# Nanobody mutants against an Spx/MgsR family regulator

A tryptophan set in a helix was the most distinctive residue of the site on this target, an Spx/MgsR family RNA polymerase-binding regulatory protein. The binder was a 126-residue nanobody, and both chains are numbered sequentially, without an antibody scheme. All structures were modelled, and every effect on binding was a computational judgement of the interface rather than a measurement.

Target sequence: MVRVFGIKNCDSVKKALQFLNAHSVPYEFHDFKTAPVGKEKISQWGRLVPVSTLFNTKGTTYRTLGLKSLALDDSGKIGWMSEHNLLIKRPVIESPKGLIVGFDPSQYEGIFAHAGQ

Starting nanobody: QVQLVESGGGLVQPGGSLRLSCAASGFSISSSGVRAMGWFRQAPGQGLEAVAAIIGRTGSAYYADSVKGRFTISRDNSKNTLYLQMNSLRAEDTAVYYCAADLRDSPGSPSSEFYWGQGTLVTVSS

Here is the predicted structure of the unmutated complex.
Amino acid sequence: MVRVFGIKNCDSVKKALQFLNAHSVPYEFHDFKTAPVGKEKISQWGRLVPVSTLFNTKGTTYRTLGLKSLALDDSGKIGWMSEHNLLIKRPVIESPKGLIVGFDPSQYEGIFAHAGQ
Amino acid sequence: QVQLVESGGGLVQPGGSLRLSCAASGFSISSSGVRAMGWFRQAPGQGLEAVAAIIGRTGSAYYADSVKGRFTISRDNSKNTLYLQMNSLRAEDTAVYYCAADLRDSPGSPSSEFYWGQGTLVTVSS
């Protein structure tokens, strides 16, 4: 089962869903705004990809909280992402072939071209 | 109405200590609606810098590298007050210090309203 985590209004999420739909890949969408993920889930992701890969430093939430100034280790990043899911890069895709972070069409082609075709 | 009022600033010699207080009103600092509270500072001619923060749910504290080991953030829920204990002060710590609170807009919401105090001046000079 492919699970897509993010916010539907995000451009990267929209592109990811368009790709999956175009390739007939079934998925379940999990909206951070209505179904937030906790520390345990984020820790599991952090064992599959580097925590810095998950951590969104480009958004308004990161800037407003002033997190650039704070010296966050991986545990700190996980804690802040658990409290503010908008600090997680979008989308995060759980697939049988691994965890994918962000929209990368070359990576998607390699992973999803065989799953839904 | 949500208000944050800082106090405890002043003139101190290098190596000295100060404790800043941030009295909160209009909300309980122990409420599940408090996502985080913290201290920012702004030195003359510089931008705002987050100095210390505490996650409301866990109470975990995080610090800027420049203040680690010298500053301690804490809360006293009975006085509805956030503190910043500043030890081993240096001239570079001279700034206006602002208390800030990150409050949920509504239960379960991922969105926040961010509130600021008016600031308290700390001057470290011999």
């Amino acid at each position: 089962m492919v699970r897509v985590f993010g916010i539907k209004n995000c451009d990267s999420v929209k592109k990811a869903l368009q790709f999956l739909n175009a390739h007939s890949v079934p998925y379940e969408f999990h909206d951070f705004k209505t179904a937030p993920v906790g520390k345990e889930k984020i820790s599991q992701w952090g064992r599959l990809v580097p925590v810095s890969t998950l951590f969104n430093t480009k958004g308004t939430t990161y800037r407003t909280l002033g997190l650039k100034s704070l010296a966050l280790d991986d545990s700190g990043k996980i804690g802040w992402m658990s409290e503010h899911n908008l600090l997680i890069k979008r989308p995060v895709i759980e697939s049988p072939k691994g965890l994918i972070v962000g929209f990368d069409p070359s990576q998607y082609e390699g992973i999803f071209a065989h799953a839904g075709q | 109405q949500v208000q944050l009022v800082e106090s405890g600033g002043g003139l101190v010699q290098p190596g000295g200590s100060l404790r800043l207080s941030c009295a909160a009103s209009g909300f309980s600092i122990s409420s599940s609606g408090v996502r985080a509270m913290g201290w920012f500072r702004q030195a003359p001619g510089q931008g705002l810098e987050a100095v210390a923060a505490i996650i409301g749910r866990t109470g975990s504290a995080y610090y800027a590298d420049s203040v680690k080991g010298r500053f301690t953030i804490s809360r006293d829920n009975s006085k509805n007050t956030l503190y910043l204990q500043m030890n081993s002060l240096r001239a570079e710590d001279t700034a206006v210090y602002y208390c800030a609170a990150d409050l949920r807009d509504s239960p379960g919401s991922p969105s926040s309203e961010f509130y600021w105090g008016q600031g308290t001046l700390v001057t470290v000079s011999s």

In the starting model, the tryptophan, target W80, lay against binder A36 in CDR1 and A53 and I55 in CDR2. Nearby, target E83 and H84 met binder R35, D102 and R104, while the nanobody framework covered much of the target stretch from L65 to A71. Each mutant was made from, and compared with, the best-ranked sequence up to that point, called the working design.

## R to T at position 35

Binder R35, in CDR1, hydrogen-bonded to the backbone of target E83 and rested against H84. The predicted result of threonine here was that binding deteriorated sharply. The mutant could not be placed reliably, perhaps because threonine was too short to reach that backbone, and R35 was kept.

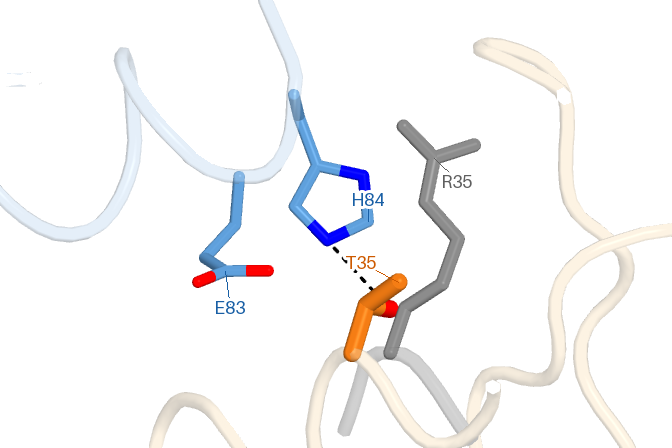
R to T at position 35, with the old side chain gray, the new one orange and target E83 and H84 blue. Dashes in these pictures mark polar contacts in a single prediction; only those that persist from model to model count as bonds in the text.

## D to N at position 102

Binder D102, in CDR3, touched target L65 and hydrogen-bonded to H84. After the change to asparagine, the nanobody was predicted to hold the target far more loosely than the working design did. No dependable pose emerged. Asparagine has nearly the same shape, so the negative charge probably mattered to the bond with histidine.

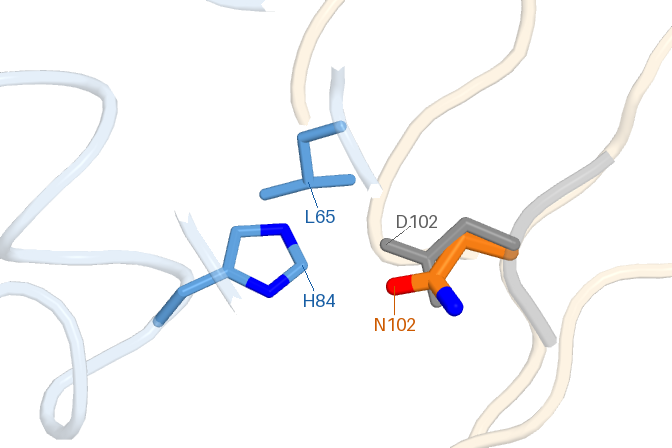
D to N at position 102, beside target L65 and H84.

## A to M at position 36 and G to A at position 56

Binder A36 sat against target W80, whereas G56 in CDR2 had no lasting contact. Together, the mutations were a large loss for predicted binding, and the binding mode became uncertain. Methionine may have crowded the tryptophan, but neither change was tested alone.

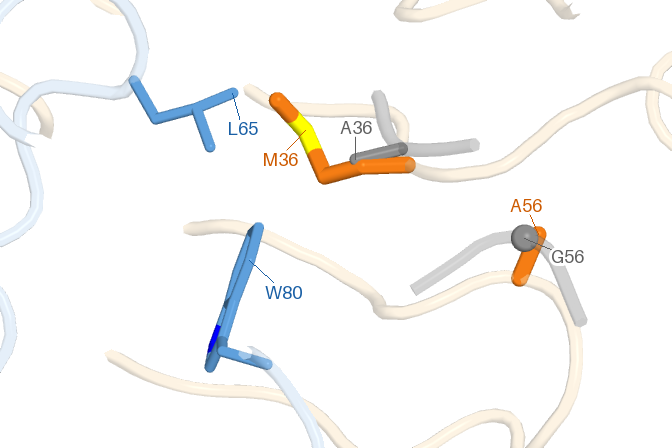
A to M at position 36 and G to A at position 56, with target L65 and W80.

## F to M at position 114

Binder F114, in CDR3, leaned on target T64. With methionine in its place, the computed affinity rose greatly, and this mutant became the working design. M114 only grazed target T64 and L65, so the contacts alone did not explain the gain. A flexible nonpolar chain may have fitted more easily than a rigid ring.

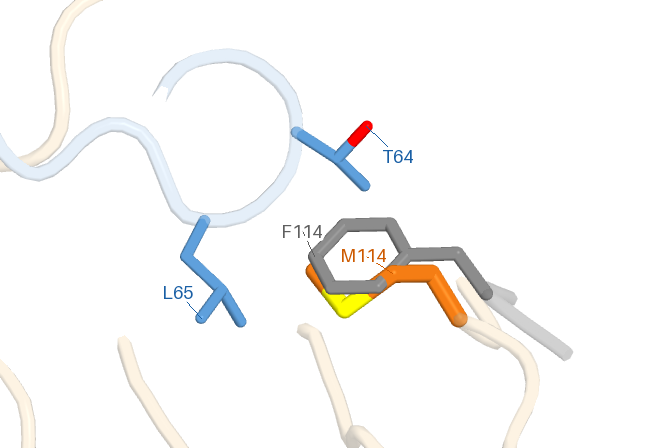
F to M at position 114, near target T64 and L65.

## M to Q at position 114

Binder M114, in light contact with target T64 and L65, was next replaced by glutamine. The prediction was that binding deteriorated severely, so methionine stayed. The model found no convincing arrangement. Glutamine is similarly long and flexible but polar, which suggested that nonpolar character also counted here.

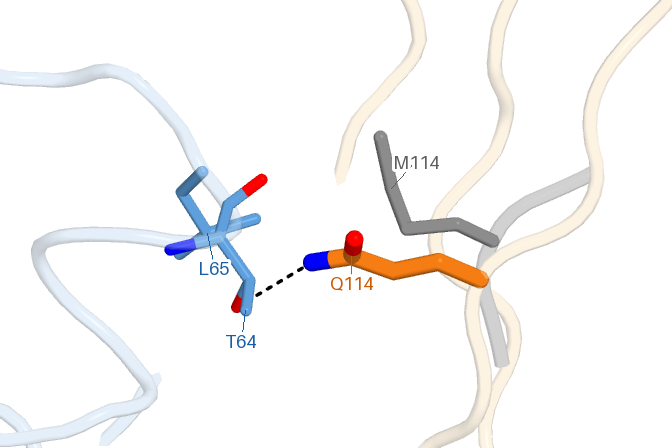
M to Q at position 114, near target T64 and L65.

## R to Q at position 35

Binder R35 now lay against target E83 and H84 and still bonded to the E83 backbone. After mutation to glutamine, the nanobody was expected to grip much more loosely than the working design. Its placement was unresolved. Glutamine can donate hydrogen bonds, but presumably lacked the reach or charge of arginine.

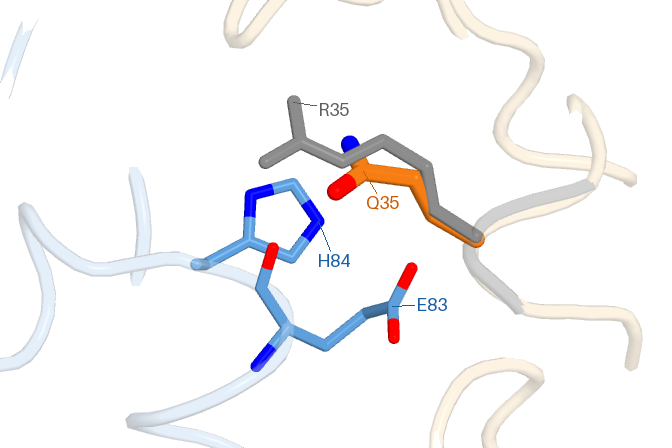
R to Q at position 35, laid onto the earlier design's pose, with target E83 and H84.

## R to I at position 35 and S to Q at position 112

Binder R35 engaged target E83 and H84, while S112 in CDR3 merely brushed H84. The pair of mutations was a heavy loss for modelled binding and gave no trustworthy complex. An isoleucine side chain cannot form the hydrogen bond that arginine made, a plausible cause, although glutamine could have contributed.

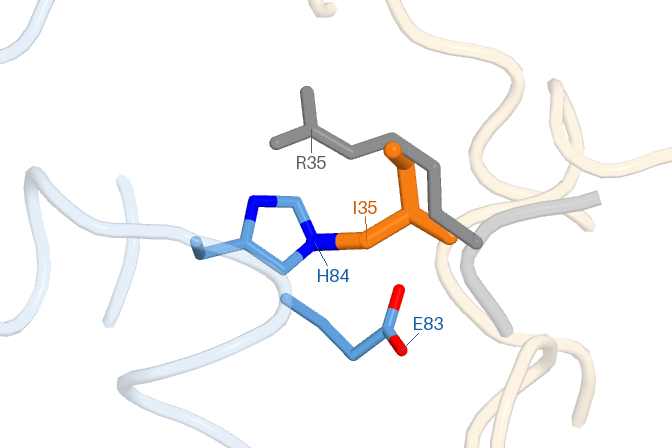
R to I at position 35, beside target E83 and H84.

## A to L at position 53

Binder A53 pressed its methyl group against target W80. With leucine, the predicted affinity stayed about where it was, and alanine was retained. L53 reached target L70 as well as W80. Elsewhere, binder R35 gained a salt bridge to target E83, binder Y62 met W80, and binder M114 settled against T64. There seemed to be room for a larger nonpolar group, but the extra contacts brought no computed advantage.

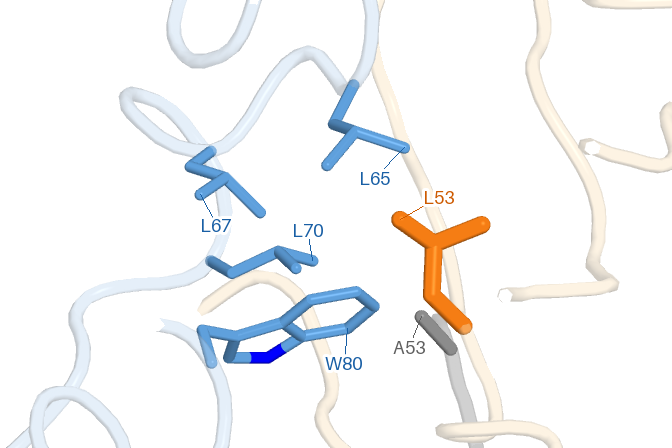
A to L at position 53, among target L65, L67, L70 and W80.

## A to K at position 53

The same binder alanine, next to target W80, was changed to lysine. The computed verdict was that binding deteriorated greatly. No stable placement was predicted. Since leucine had been tolerated, the likelier problem was burial of a charge among nonpolar side chains, rather than size alone.

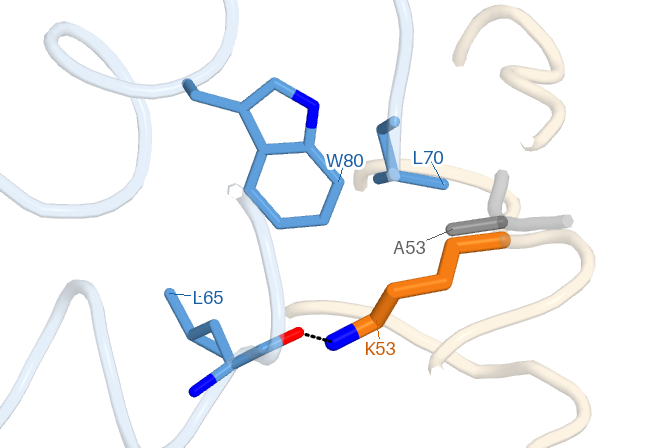
A to K at position 53, among target L65, L70 and W80.

## G to R at position 33 and S to D at position 111

Neither binder G33 in CDR1 nor S111 in CDR3 touched the target consistently. After both mutations, the nanobody was predicted to hold on more tightly than the working design, and both were carried forward.

Binder R33 still had no regular partner, while D111 just reached target K33. Binder R35 gained a salt bridge to target E83, and binder Y62 met target W80. Attraction between aspartate and lysine may have helped, as may a less flexible CDR1, but the two mutations were not separated.

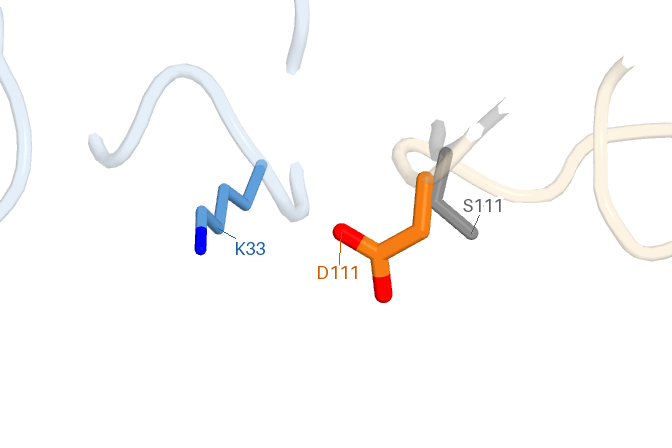
S to D at position 111, near target K33.

## V to E at position 34

Binder V34, in CDR1, made no persistent contact with the target. With glutamate there, the expected affinity fell steeply. The pose was uncertain, and direct contacts offered no explanation. The new charge might have disturbed the loop carrying binder R35 or been repelled by target E83.

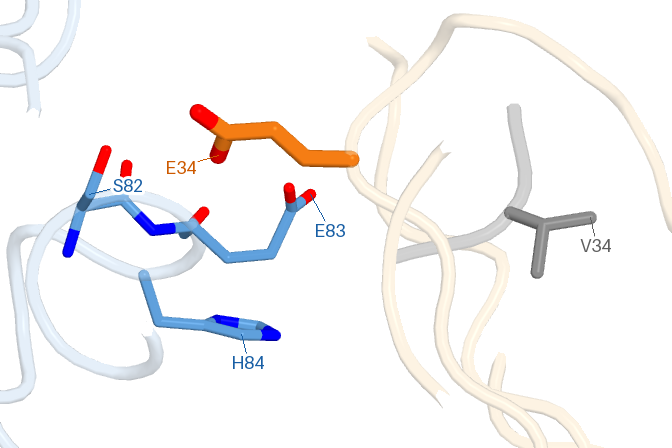
V to E at position 34, laid onto the earlier design's pose, with target S82, E83 and H84.

## R to Y at position 35 and D to L at position 102

Binder R35 held target E83 by a salt bridge and a backbone hydrogen bond, and binder D102 bonded to target H84 and touched L65. Replacing both was a major loss for predicted binding. No reliable complex formed in the model, possibly because polar bonds to both E83 and H84 were removed, though each mutation's share was unknown.

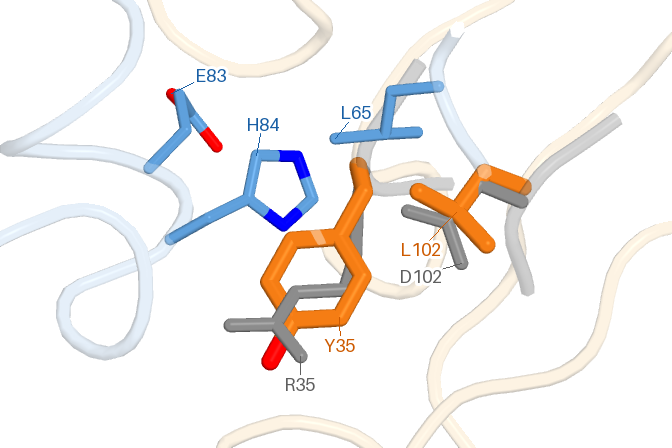
R to Y at position 35 and D to L at position 102, with target L65, E83 and H84.

## D to G at position 102

Glycine removed the binder side chain that contacted target L65 and H84. The modelled outcome was that binding deteriorated drastically, and the nanobody's position was left undefined. Together with the asparagine mutant, this pointed to a need for the carboxylate, although glycine could also have loosened CDR3.

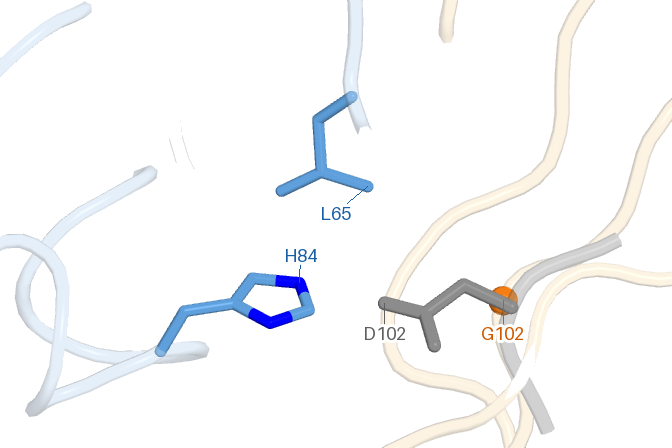
D to G at position 102, beside target L65 and H84.

## G to V at position 56

Binder G56 had no sustained contact with the target. After the change to valine, the nanobody was computed to bind more tightly than the working design, which it replaced. V56 made no steady contact either, but its neighbour R57 gained a hydrogen bond to target S82. Valine may have restricted CDR2 to a shape that presented this arginine. The result also cast suspicion on M36 in the earlier double mutant with A56, without proving it responsible.

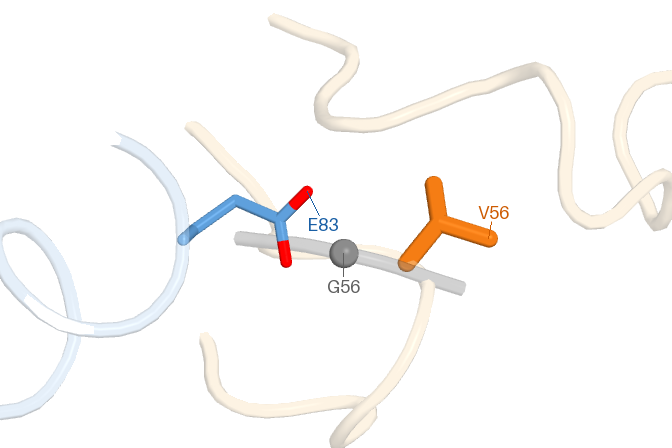
G to V at position 56, with target E83.

## R to Y at position 35

Binder R35, the partner of target E83 and H84, was changed to tyrosine, this time with D102 intact. The mutation was a large loss for expected binding and yielded no credible pose. An uncharged aromatic ring apparently could not stand in for arginine beside the glutamate.

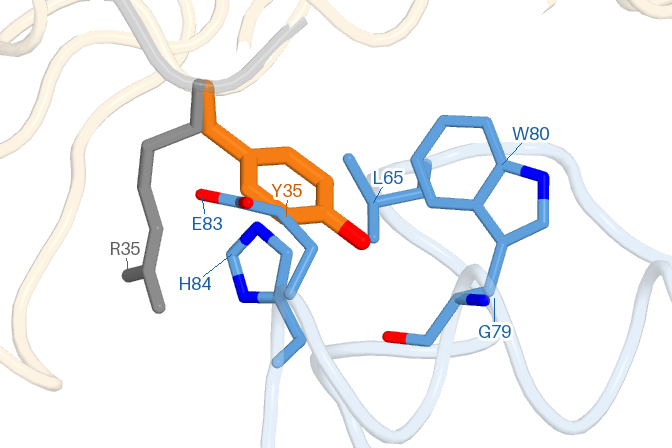
R to Y at position 35, laid onto the earlier design's pose, with target W80, E83 and H84 among the residues drawn.

## I to V at position 55

Binder I55 lay across target G79, W80 and E83 on the helix. With valine, the modelled affinity fell sharply, and the docking became uncertain. Valine is only one carbon smaller, so a close fit seemed important where the target glycine left space beside the tryptophan.

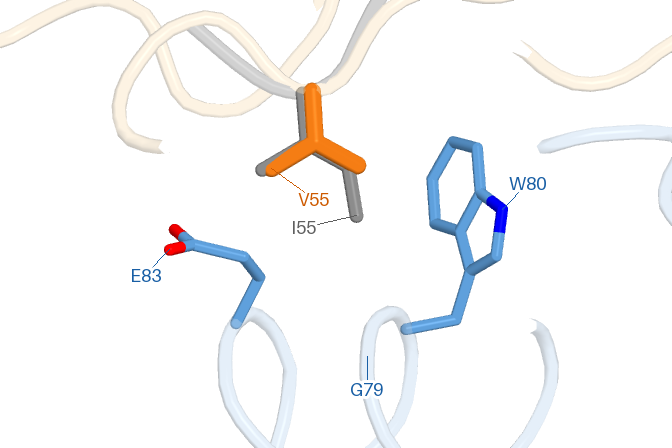
I to V at position 55, against target G79, W80 and E83.

## R to S at position 35

Serine replaced binder R35, which bonded to target E83 and rested on H84. The prediction was that binding deteriorated, though not drastically, and arginine stayed. S35 hydrogen-bonded to target H84, while binder R57 came against target E83 and binder R104 bonded to its backbone. The small serine may have let these arginines partly compensate, where the bulkier replacements, even threonine, did not. Those were mostly tested in earlier working designs, however, so the comparison was imperfect.

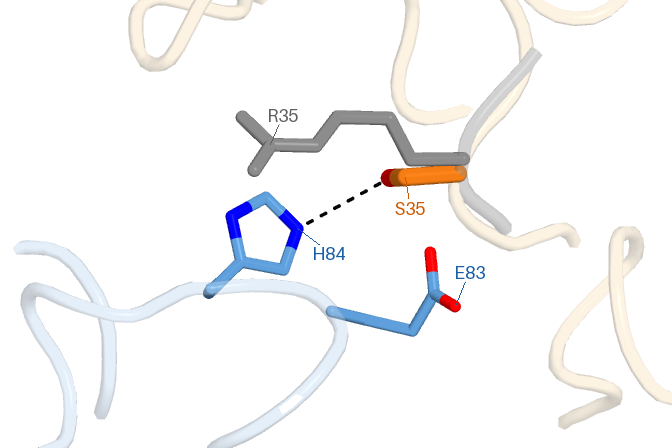
R to S at position 35, beside target E83 and H84.

## I to R at position 55

Binder I55, covering target G79, W80 and E83, was changed to arginine. After this mutation, the predicted hold on the target was far looser than that of the working design. No well-defined complex resulted. Arginine could in principle pair with E83 but, like valine, probably failed to reproduce the snug nonpolar fit of isoleucine.

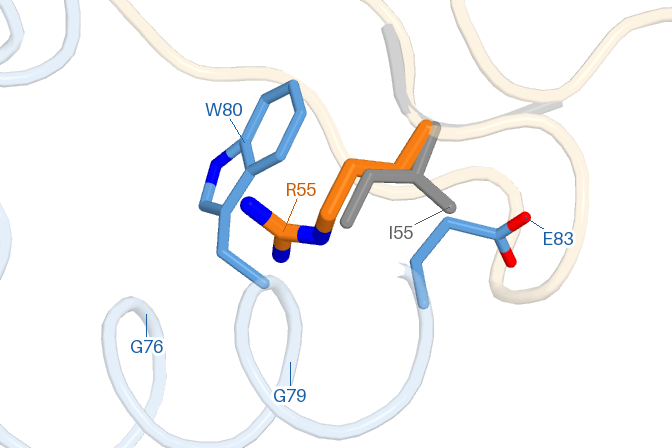
I to R at position 55, laid onto the earlier design's pose, with target G76, G79, W80 and E83.

## The best-ranked design

The best design overall was the one that added G to V at position 56. It also carried F to M at position 114, G to R at position 33 and S to D at position 111.

Final nanobody: QVQLVESGGGLVQPGGSLRLSCAASGFSISSSRVRAMGWFRQAPGQGLEAVAAIIVRTGSAYYADSVKGRFTISRDNSKNTLYLQMNSLRAEDTAVYYCAADLRDSPGSPDSEMYWGQGTLVTVSS

Its predicted binding was far better than that of the start, and its interface was modelled with confidence. In that model, binder R57 joined R35 and R104 in salt bridges to target E83, binder D111 paired with target K33, and binder M114 rested on target T64.

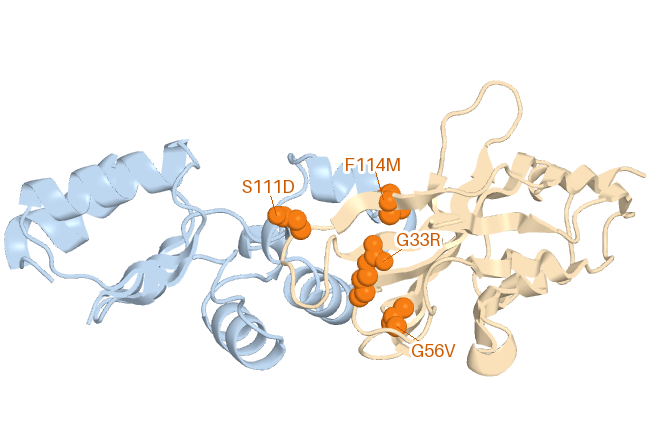
The whole final complex, with the target pale blue, the binder pale orange and the side chains that differ from the start as orange spheres.

## What the target asked of a binder

Around target W80, the predictions favored well-fitted nonpolar side chains. Binder position 55 did best with isoleucine and accepted neither valine nor arginine. Position 53 took alanine or leucine but not lysine, and alanine remained the safer choice at position 36. Binder F40, A50 and Y62 covered target L65, L70 and L72, respectively, but were never varied.

At target E83 and H84, the predictions favored arginine at binder position 35 and aspartate at 102, with R57 and R104 alongside. Every replacement tried at 35 or 102 lowered computed binding, even the conservative asparagine at 102.

Elsewhere, they favored methionine over phenylalanine or glutamine at binder position 114, valine over glycine at 56, and R33 with D111 as a pair. The changes to avoid were a charge against the tryptophan, glutamate at binder position 34, and removal of the charged partners of target E83 and H84.